Designing a minibinder against GatD

The site on GatD, a subunit of the glutamine-hydrolyzing lipid II isoglutaminyl synthase from the Terrabacteria group, poses a problem of mixed chemistry. Nonpolar side chains lie beside glycine- and proline-containing loops and charged residues, so a binder has to cover greasy surface without stranding polar groups away from water. The starting design, an 80-residue minibinder, meets this site mainly with its helices 1 and 2.

Target sequence: MTHIRIIQLYPRHMNLYGDQGNVLVLRKRLEWRGFDVEVIDHDPGDETDFATGEIFVGGGGQDSGQEIIQDDLQAHGEQLRELVNGGTPMLLVCGMYQLFGRRFVTTEGTELRGINALGVETRAGEERLIGNITLENEQFGRIVGYENHSGQTFLDEGVTPLGKVVRGVGNNSIDGHEGVLQNNVIATYLHGPVLPKNPRLADFLIEAALKRRGMDSELAPLDIDTLAGEAQRVAMGRTR

Starting binder sequence: MKKVEELGEIITWSEVENILDDEDLIDFLAIFGEKLLNYVKDEEDKKRIIESILEVVAETRKFSDETMDRIREALYKLLD

Backbone model:
């Protein structure tokens, strides 16, 4: 039985809006396919061997939570950059998305350093972007979620967004795109959490992990994905 | 049947976290619940799934007794 390790980044401080559901979905989708799954939490001060992680998940937090984890994140920044560049699959939501970029400038002008693993930069905006969001992506189809952020994230030239915004705002109020797909990293403002209703995103991360382990990464379809699609359709129909 | 129940719980938990308006949440649960129960033939299994959804709702967020009664009523109406 193959054992898959999921490293959850800073769950004590970076777990707003039910982002734990992303780890739960990844775990269940792996277990339904016969894999053993170990979830390892990494919080400040922990002695975690990141090299053993096959999938990383990090969620959003309040500004105070992002400040608390800052020194620990920076201490691991070089290794995390190497993992991103090496193709380690990761899901990075909201605050963690911002911190994996170059920097985040708060509304007070304070600069939180990122670890510069993703080709993005974030500035606090005056307007809070709240609501249901729907994206289109050729690989993943429709992607649905809920956004709640004041950050304005700008992608470097050549960086691929996760999707084109059909409804909602996304990364910033200007370019009509949301998130980042860089190497095997999905970074996004979409909460909800994002994976339960978007099974193709979940399976992208799983397939990448299996491929990197030298395994058959062609996943058997799950008959219950029709149900996840029904949840997606209901969510898209909501006005608020 | 185990996968259906587990996915239903995850999605229910997810939507309770995100749908703040009680009427919108009740509407979602009724519509999604109907789709979920279509994957289940056995009456006792349907009831068990409804109860698992109600347990997730109650554990995820505090609601008034009136709202919880309305959610229960909406879900059990699906068995009619």
């Amino acid at each position: 039985m193959t054992h898959i390790r999921i490293i959850q980044l800073y769950p004590r401080h970076m777990n707003l809006y039910g982002d734990q559901g992303n780890v739960l979905v990844l775990r269940k989708r792996l277990e339904w396919r016969g894999f053993d799954v170990e979830v390892i939490d990494h919080d400040p001060g922990d002695e975690t061997d990141f090299a053993t992680g096959e999938i990383f998940v990090g969620g959003g937090g309040q500004d105070s939570g992002q400040e608390i984890i800052q020194d620990d994140l920076q201490a691991h920044g070089e290794q995390l950059r190497e993992l991103v560049n090496g193709g380690t699959p990761m899901l990075l939501v909201c605050g963690m998305y911002q911190l994996f970029g170059r920097r985040f400038v708060t509304t007070e002008g304070t600069e939180l350093r990122g670890i510069n693993a993703l080709g993005v930069e974030t500035r606090a905006g005056e307007e809070r972007l709240i609501g249901n969001i729907t994206l289109e992506n050729e690989q993943f189809g429709r992607i649905v979620g809920y956004e709640n952020h004041s950050g304005q994230t700008f992608l470097d030239e050549g960086v691929t967004p996760l999707g084109k915004v059909v409804r909602g705002v996304g990364n910033n109020s200007i370019d009509g795109h949301e998130g980042v797909l860089q190497n095997n990293v999905i970074a996004t403002y979409l909460h909800g959490p994002v994976l339960p209703k978007n099974p193709r995103l979940a399976d992208f991360l799983i397939e990448a992990a299996l491929k990197r382990r030298g395994m058959d990464s062609e996943l058997a379809p799950l008959d219950i994905d029709t149900l996840a699609g029904e949840a997606q359709r209901v969510a898209m129909g909501r006005t608020r | 049947m185990k996968k259906v129940e587990e996915l239903g719980e995850i999605i229910t938990w997810s939507e309770v976290e995100n749908i703040l308006d009680d009427e919108d949440l009740i509407d979602f649960l009724a519509i999604f619940g109907e789709k979920l129960l279509n994957y289940v033939k056995d009456e006792e299994d349907k009831k068990r799934i409804i109860e698992s959804i109600l347990e997730v709702v109650a554990e995820t967020r505090k609601f008034s007794d009136e709202t919880m009664d309305r959610i229960r009523e909406a879900l059990y109406k699906l068995l009619d």

All structures and outcomes here are computed from a structural model, so they are plausible predictions that no measurement has verified. Each step makes one mutation in the parent sequence, meaning the best design so far, and is compared with it.

Step 1. Q: What does L20->E do in the binder's loop between helices 1 and 2? A: The modelled interface is essentially unchanged. Neither leucine nor glutamate keeps a steady contact with the target, which probably explains why a charge can replace a nonpolar group here. The parent sequence keeps L20.

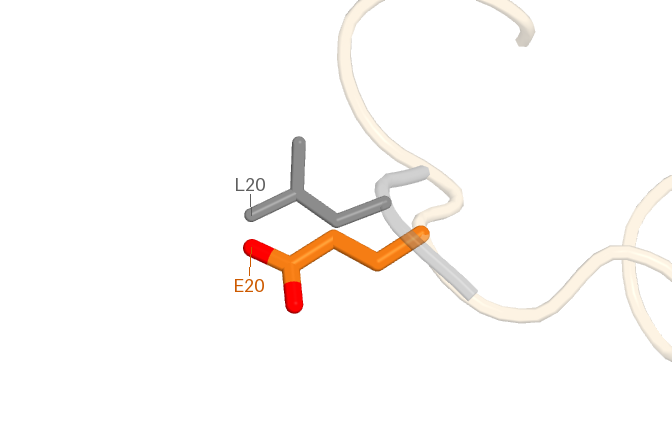
Binder L20->E, with the old side chain gray and the new one orange; target residues, blue in the close-ups, are too distant to be drawn here. In every panel, a dashed line is a polar contact in that particular model; the text counts only contacts that most of the models share.

Step 2. Q: How does L7->A in helix 1 fare? A: It is predicted to impair binding severely. Binder L7 rests against target I224, L227 and A228, whereas the alanine variant cannot be placed reliably on the target. A lone methyl group probably leaves this nonpolar patch poorly covered. L7 stays.

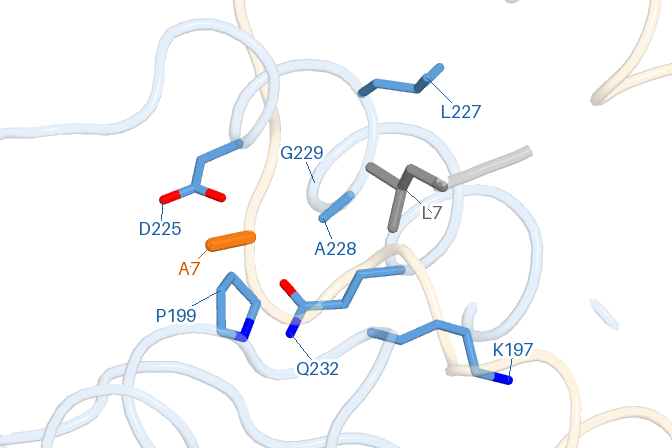
Binder L7->A, shown with target residues including K197, L227 and A228.

Step 3. Q: What follows from K3->T near the start of helix 1? A: Predicted binding stays about level. Threonine touches target W32 and I224 just as lysine does, suggesting that these contacts need neither a long chain nor a charge. Elsewhere, gains and losses appear to cancel: binder L7 reaches target W32, for example, while binder I31 leaves target V234. The mutation is not carried forward.

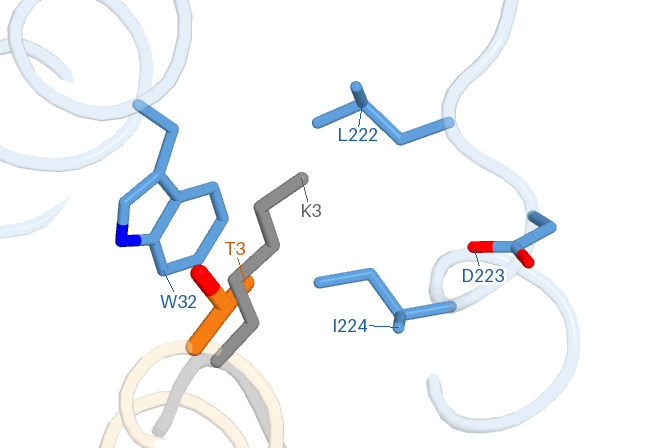
Binder K3->T, with target W32, L222, D223 and I224.

Step 4. Q: What is the effect of I19->A, in the loop after helix 1? A: The modelled interface improves. Binder I19 leans on target R238, while alanine has no lasting target contact. Elsewhere, binder K3 gains a salt bridge to target D223, binder V4 meets target I224, and binder N18 hydrogen-bonds to the backbone of target Y17, although binder W13 loses target P193. Removing bulk may let helix 1 settle more favorably. A19 enters the parent sequence.

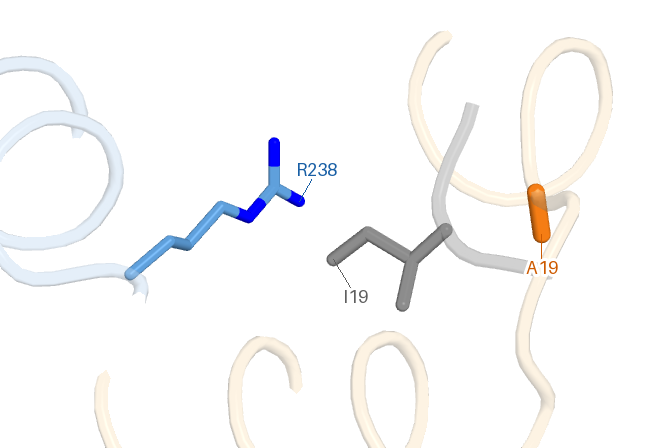
Binder I19->A, with target R238.

Step 5. Q: What happens with L7->E in helix 1? A: The modelled interface deteriorates sharply. Leucine's packing against target I224, L227 and A228 gives way to an uncertain placement of the binder. Glutamate is much nearer to leucine in size than alanine is, but burying its charge among nonpolar groups is probably costly. The parent sequence retains L7.

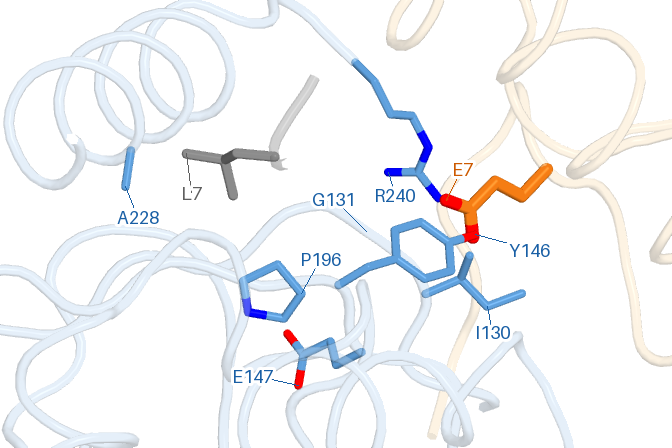
Binder L7->E, shown with target residues including Y146, P196 and A228.

Step 6. Q: How does the design respond to I11->V in helix 1? A: Binding is predicted to be greatly impaired. Binder I11 contacts target A231, and with valine no dependable bound arrangement emerges. Valine is also branched and nonpolar but has one carbon fewer, so reach may matter opposite so small a residue. That contact alone hardly explains the size of the effect. I11 is kept.

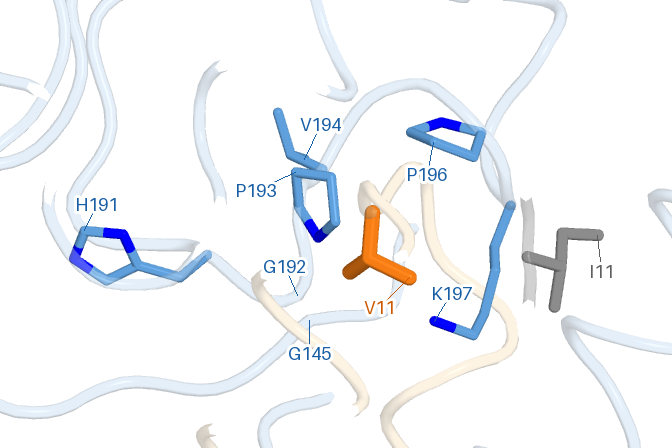
Binder I11->V, shown with target residues including P193, P196 and K197.

Step 7. Q: What does F28->M do in helix 2? A: It is predicted to impair binding. The ring of binder F28 lies against target K197, V234, A235 and R238, of which methionine keeps only R238. New salt bridges join binder D21 to target R240 and binder K35 to target E230, while the one between binder K3 and target D223 disappears. A flexible chain seems a poor substitute for a broad ring here, and F28 stays.

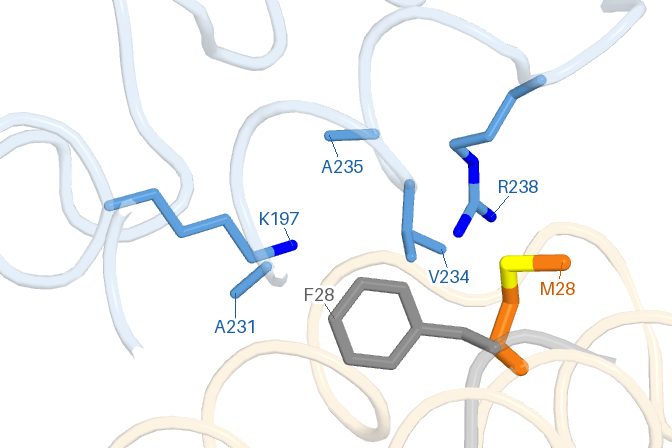
Binder F28->M, with target K197, A231, V234, A235 and R238.

Step 8. Q: How does I10->F in helix 1 fare? A: It is predicted to improve binding greatly. Phenylalanine keeps isoleucine's contacts with target L24, V25 and P196 and extends to target K28, whose side chain offers a hydrocarbon stem. Binder I11 also gains target P196 and K197, and binder W13 gains target L24, though binder K3, V4 and L7 give up some contact. The larger ring probably fills this patch better and draws its neighbors in. F10 joins A19 in the parent sequence.

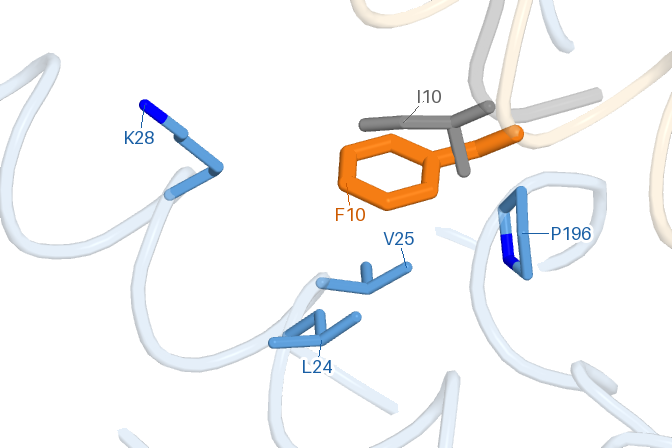
Binder I10->F, with target L24, V25, K28 and P196.

Step 9. Q: What comes of K3->R in helix 1? A: The modelled interface holds about steady. Arginine keeps the positive charge, still touches target W32 and adds a hydrogen bond to that residue's backbone, but it lacks lysine's contact with target I224. The exchange appears even, and the parent sequence keeps K3.

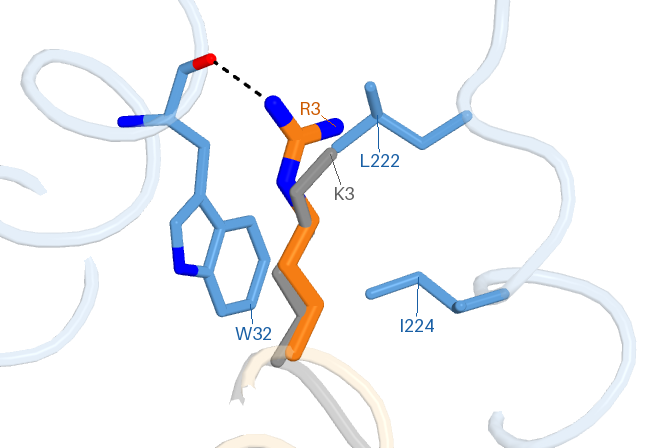
Binder K3->R, with target W32, L222 and I224.

Step 10. Q: What is the effect of L7->Y in helix 1? A: A large impairment of binding is predicted. Binder L7 now sits among target P196, I224 and L227, and the tyrosine variant finds no convincing position on the target. Its ring and hydroxyl may be too bulky or too polar. Together with alanine and glutamate, this suggests that both size and nonpolar character matter, and L7 remains.

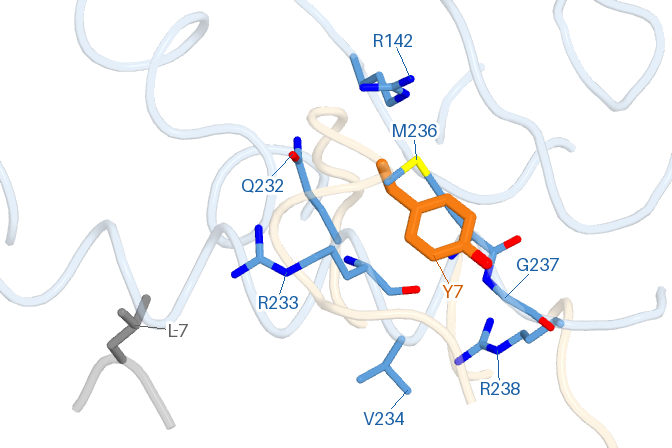
Binder L7->Y, shown with target residues including Q232, V234 and R238.

Step 11. Q: What happens with K35->M in helix 2? A: The modelled interface deteriorates. Both side chains touch target E230, but methionine cannot offer that acidic residue a nearby positive charge. Binder F28 also loses target A235, and binder Y39 loses its hydrogen bond to the backbone of target L227. Lost electrostatic attraction or a shift of helix 2 could be responsible. K35 is retained.

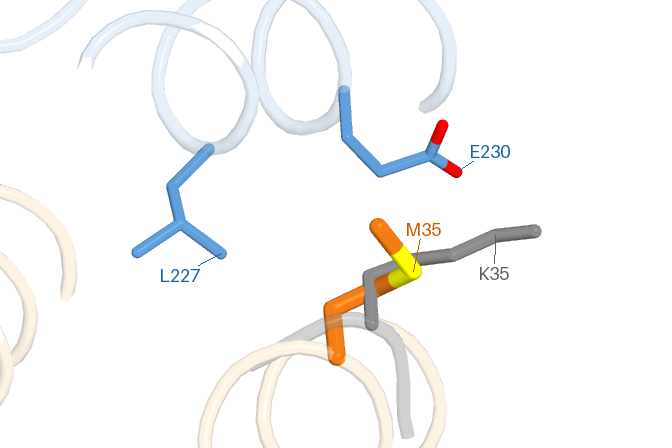
Binder K35->M, with target L227 and E230.

Step 12. Q: What does N18->S do at the end of helix 1? A: The mutation is predicted to impair binding. Serine preserves the contact with target Y146 but loses asparagine's hydrogen bond to the backbone of target G192, probably because it is too short. Binder E15 also parts from target Y146, and binder E17 loses its hydrogen bond to the backbone of target G18 while gaining contact with target G192. N18 stays.

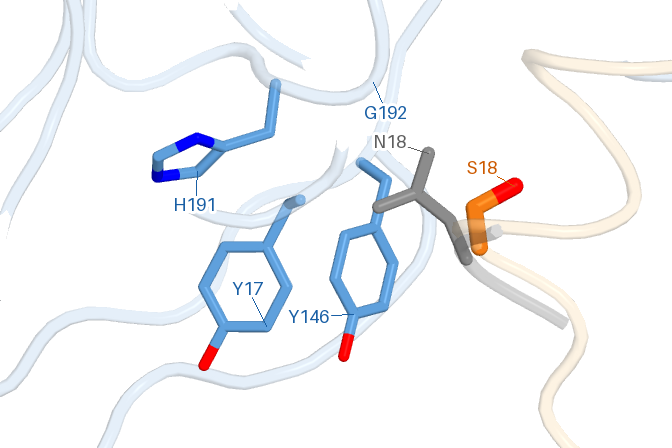
Binder N18->S, with target Y17, Y146, H191 and G192.

Step 13. Q: How does the design respond to D24->E in helix 2? A: The modelled interface deteriorates greatly. Binder D24 only grazes target R240, yet lengthening it by one carbon, with the charge unchanged, leaves the binder's placement in doubt. The contacts do not explain this result. The parent sequence keeps D24.

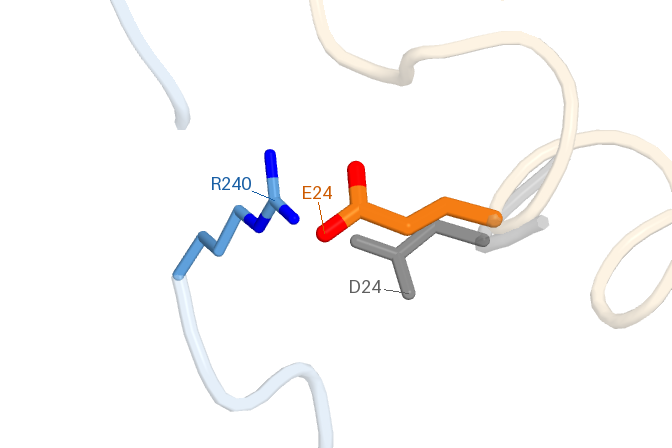
Binder D24->E, with target R240.

Step 14. Q: What follows from F28->A in helix 2? A: Binding is predicted to be impaired. In the current parent sequence, F28 covers target A231, V234 and A235, whereas alanine merely brushes target V234 and R238. Among other shifts, binder D24 gains a salt bridge to target R238 and binder E15 loses target Y146. As with methionine, reduced coverage of the target helix is the likely cause. F28 is kept.

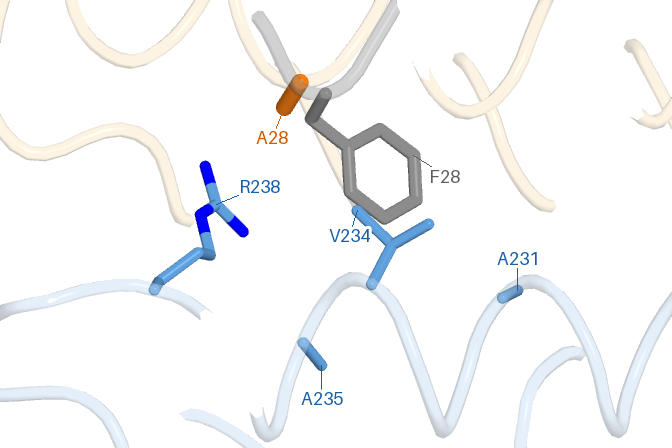
Binder F28->A, with target A231, V234, A235 and R238.

Step 15. Q: How does F32->L in helix 2 fare? A: It is predicted to impair binding severely. Binder F32 presses against target L227 and A231, and the leucine variant has no well-defined bound position. Since leucine is also nonpolar, the ring's reach or flat shape probably matters, either against the target or within the binder's own fold. F32 remains.

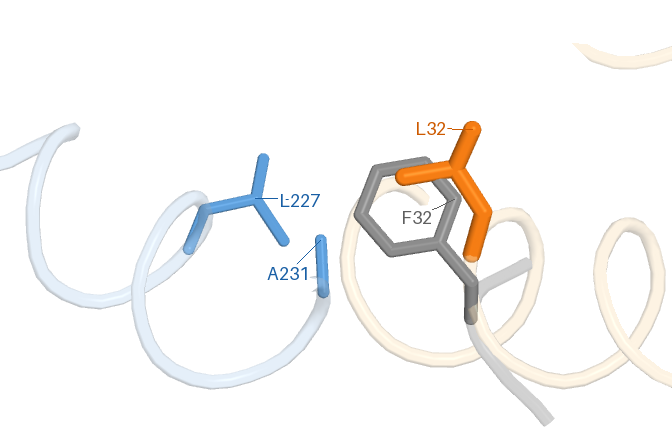
Binder F32->L, with target L227 and A231.

Step 16. Q: What comes of E17->Y in helix 1? A: The modelled interface deteriorates steeply. Binder E17 lies against target Y17 and G18 and hydrogen-bonds to the latter's backbone. With tyrosine, the model cannot place the binder with confidence. A rigid ring may be unable to reproduce the carboxylate's close approach to this loop. The parent sequence retains E17.

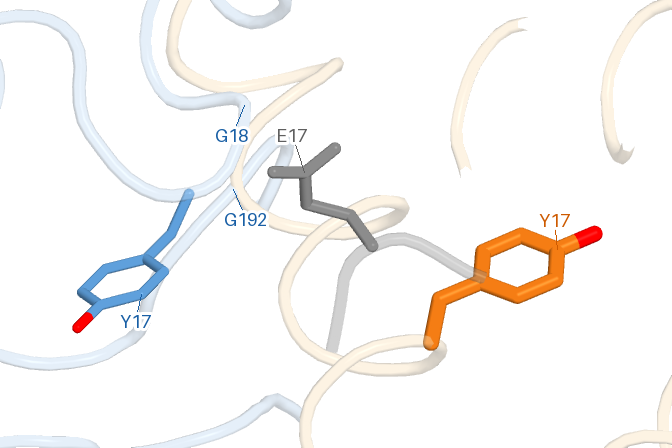
Binder E17->Y, with target Y17, G18 and G192.

Step 17. Q: What is the effect of E15->W in helix 1? A: Predicted binding is heavily impaired. Binder E15 forms salt bridges with target K197 and R238, and both touches and hydrogen-bonds to target Y146. The tryptophan variant yields no trustworthy arrangement, plausibly because it removes the negative charge while crowding a polar cluster. E15 stays.

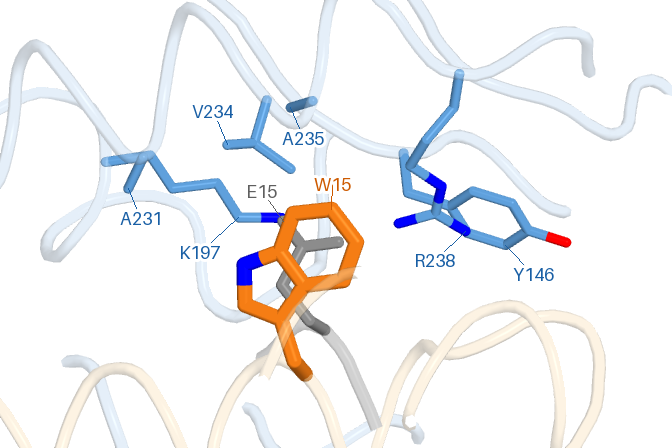
Binder E15->W, shown with target residues including Y146, K197 and R238.

Step 18. Q: What happens with W13->S in helix 1? A: The modelled interface deteriorates drastically. Binder W13 spreads over target G18, G21, L24 and P193, and with serine the binding geometry becomes uncertain. Glycines have no side chain and let a flat ring approach the backbone closely, so serine probably leaves that surface bare. W13 is kept.

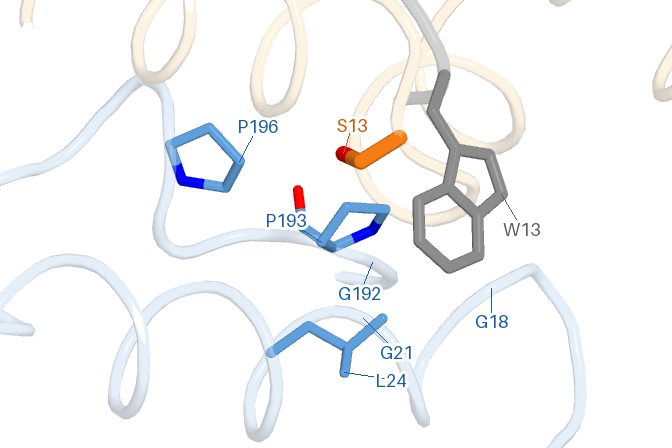
Binder W13->S, shown with target residues including G18, G21, L24 and P193.

The best design overall is the parent sequence established in step 8, carrying I19->A and I10->F. Its interface is modelled with confidence, and it is predicted to bind far better than the starting design.

Final binder sequence: MKKVEELGEFITWSEVENALDDEDLIDFLAIFGEKLLNYVKDEEDKKRIIESILEVVAETRKFSDETMDRIREALYKLLD

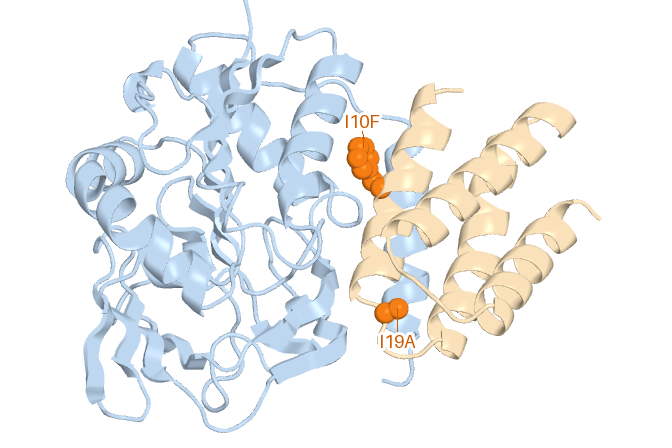
The whole final complex, with the target pale blue, the binder pale orange, and the side chains from I10->F and I19->A as orange spheres.

The predictions favor a closely fitted nonpolar face on binder helix 1. It has leucine at position 7 against target P196, I224 and L227, phenylalanine at 10 over target L24, V25, K28 and P196, isoleucine at 11 reaching target A231, and tryptophan at 13 across target G18 and G21. Toward the end of that helix, the preference turns polar. Binder E15 pairs with target K197 and R238, while binder E17 and N18 hydrogen-bond to the backbone of the target's loops.

On binder helix 2, the predictions favor aromatic rings at positions 28 and 32, lying along the target helix from L227 to A235, and lysine at 35 beside target E230. In the binder's loop, alanine is preferred to isoleucine at 19, even though it gives up a contact. Binder positions 3 and 20 tolerate the substitutions tried.

The predictions argue against shrinking binder residues 7, 11, 13, 28 or 32, putting a charge or a bulky ring at 7, replacing the glutamates at 15 and 17 with aromatics, and shortening N18. Conservative mutations also call for care, since I11->V, D24->E and F32->L are each predicted to impair binding greatly.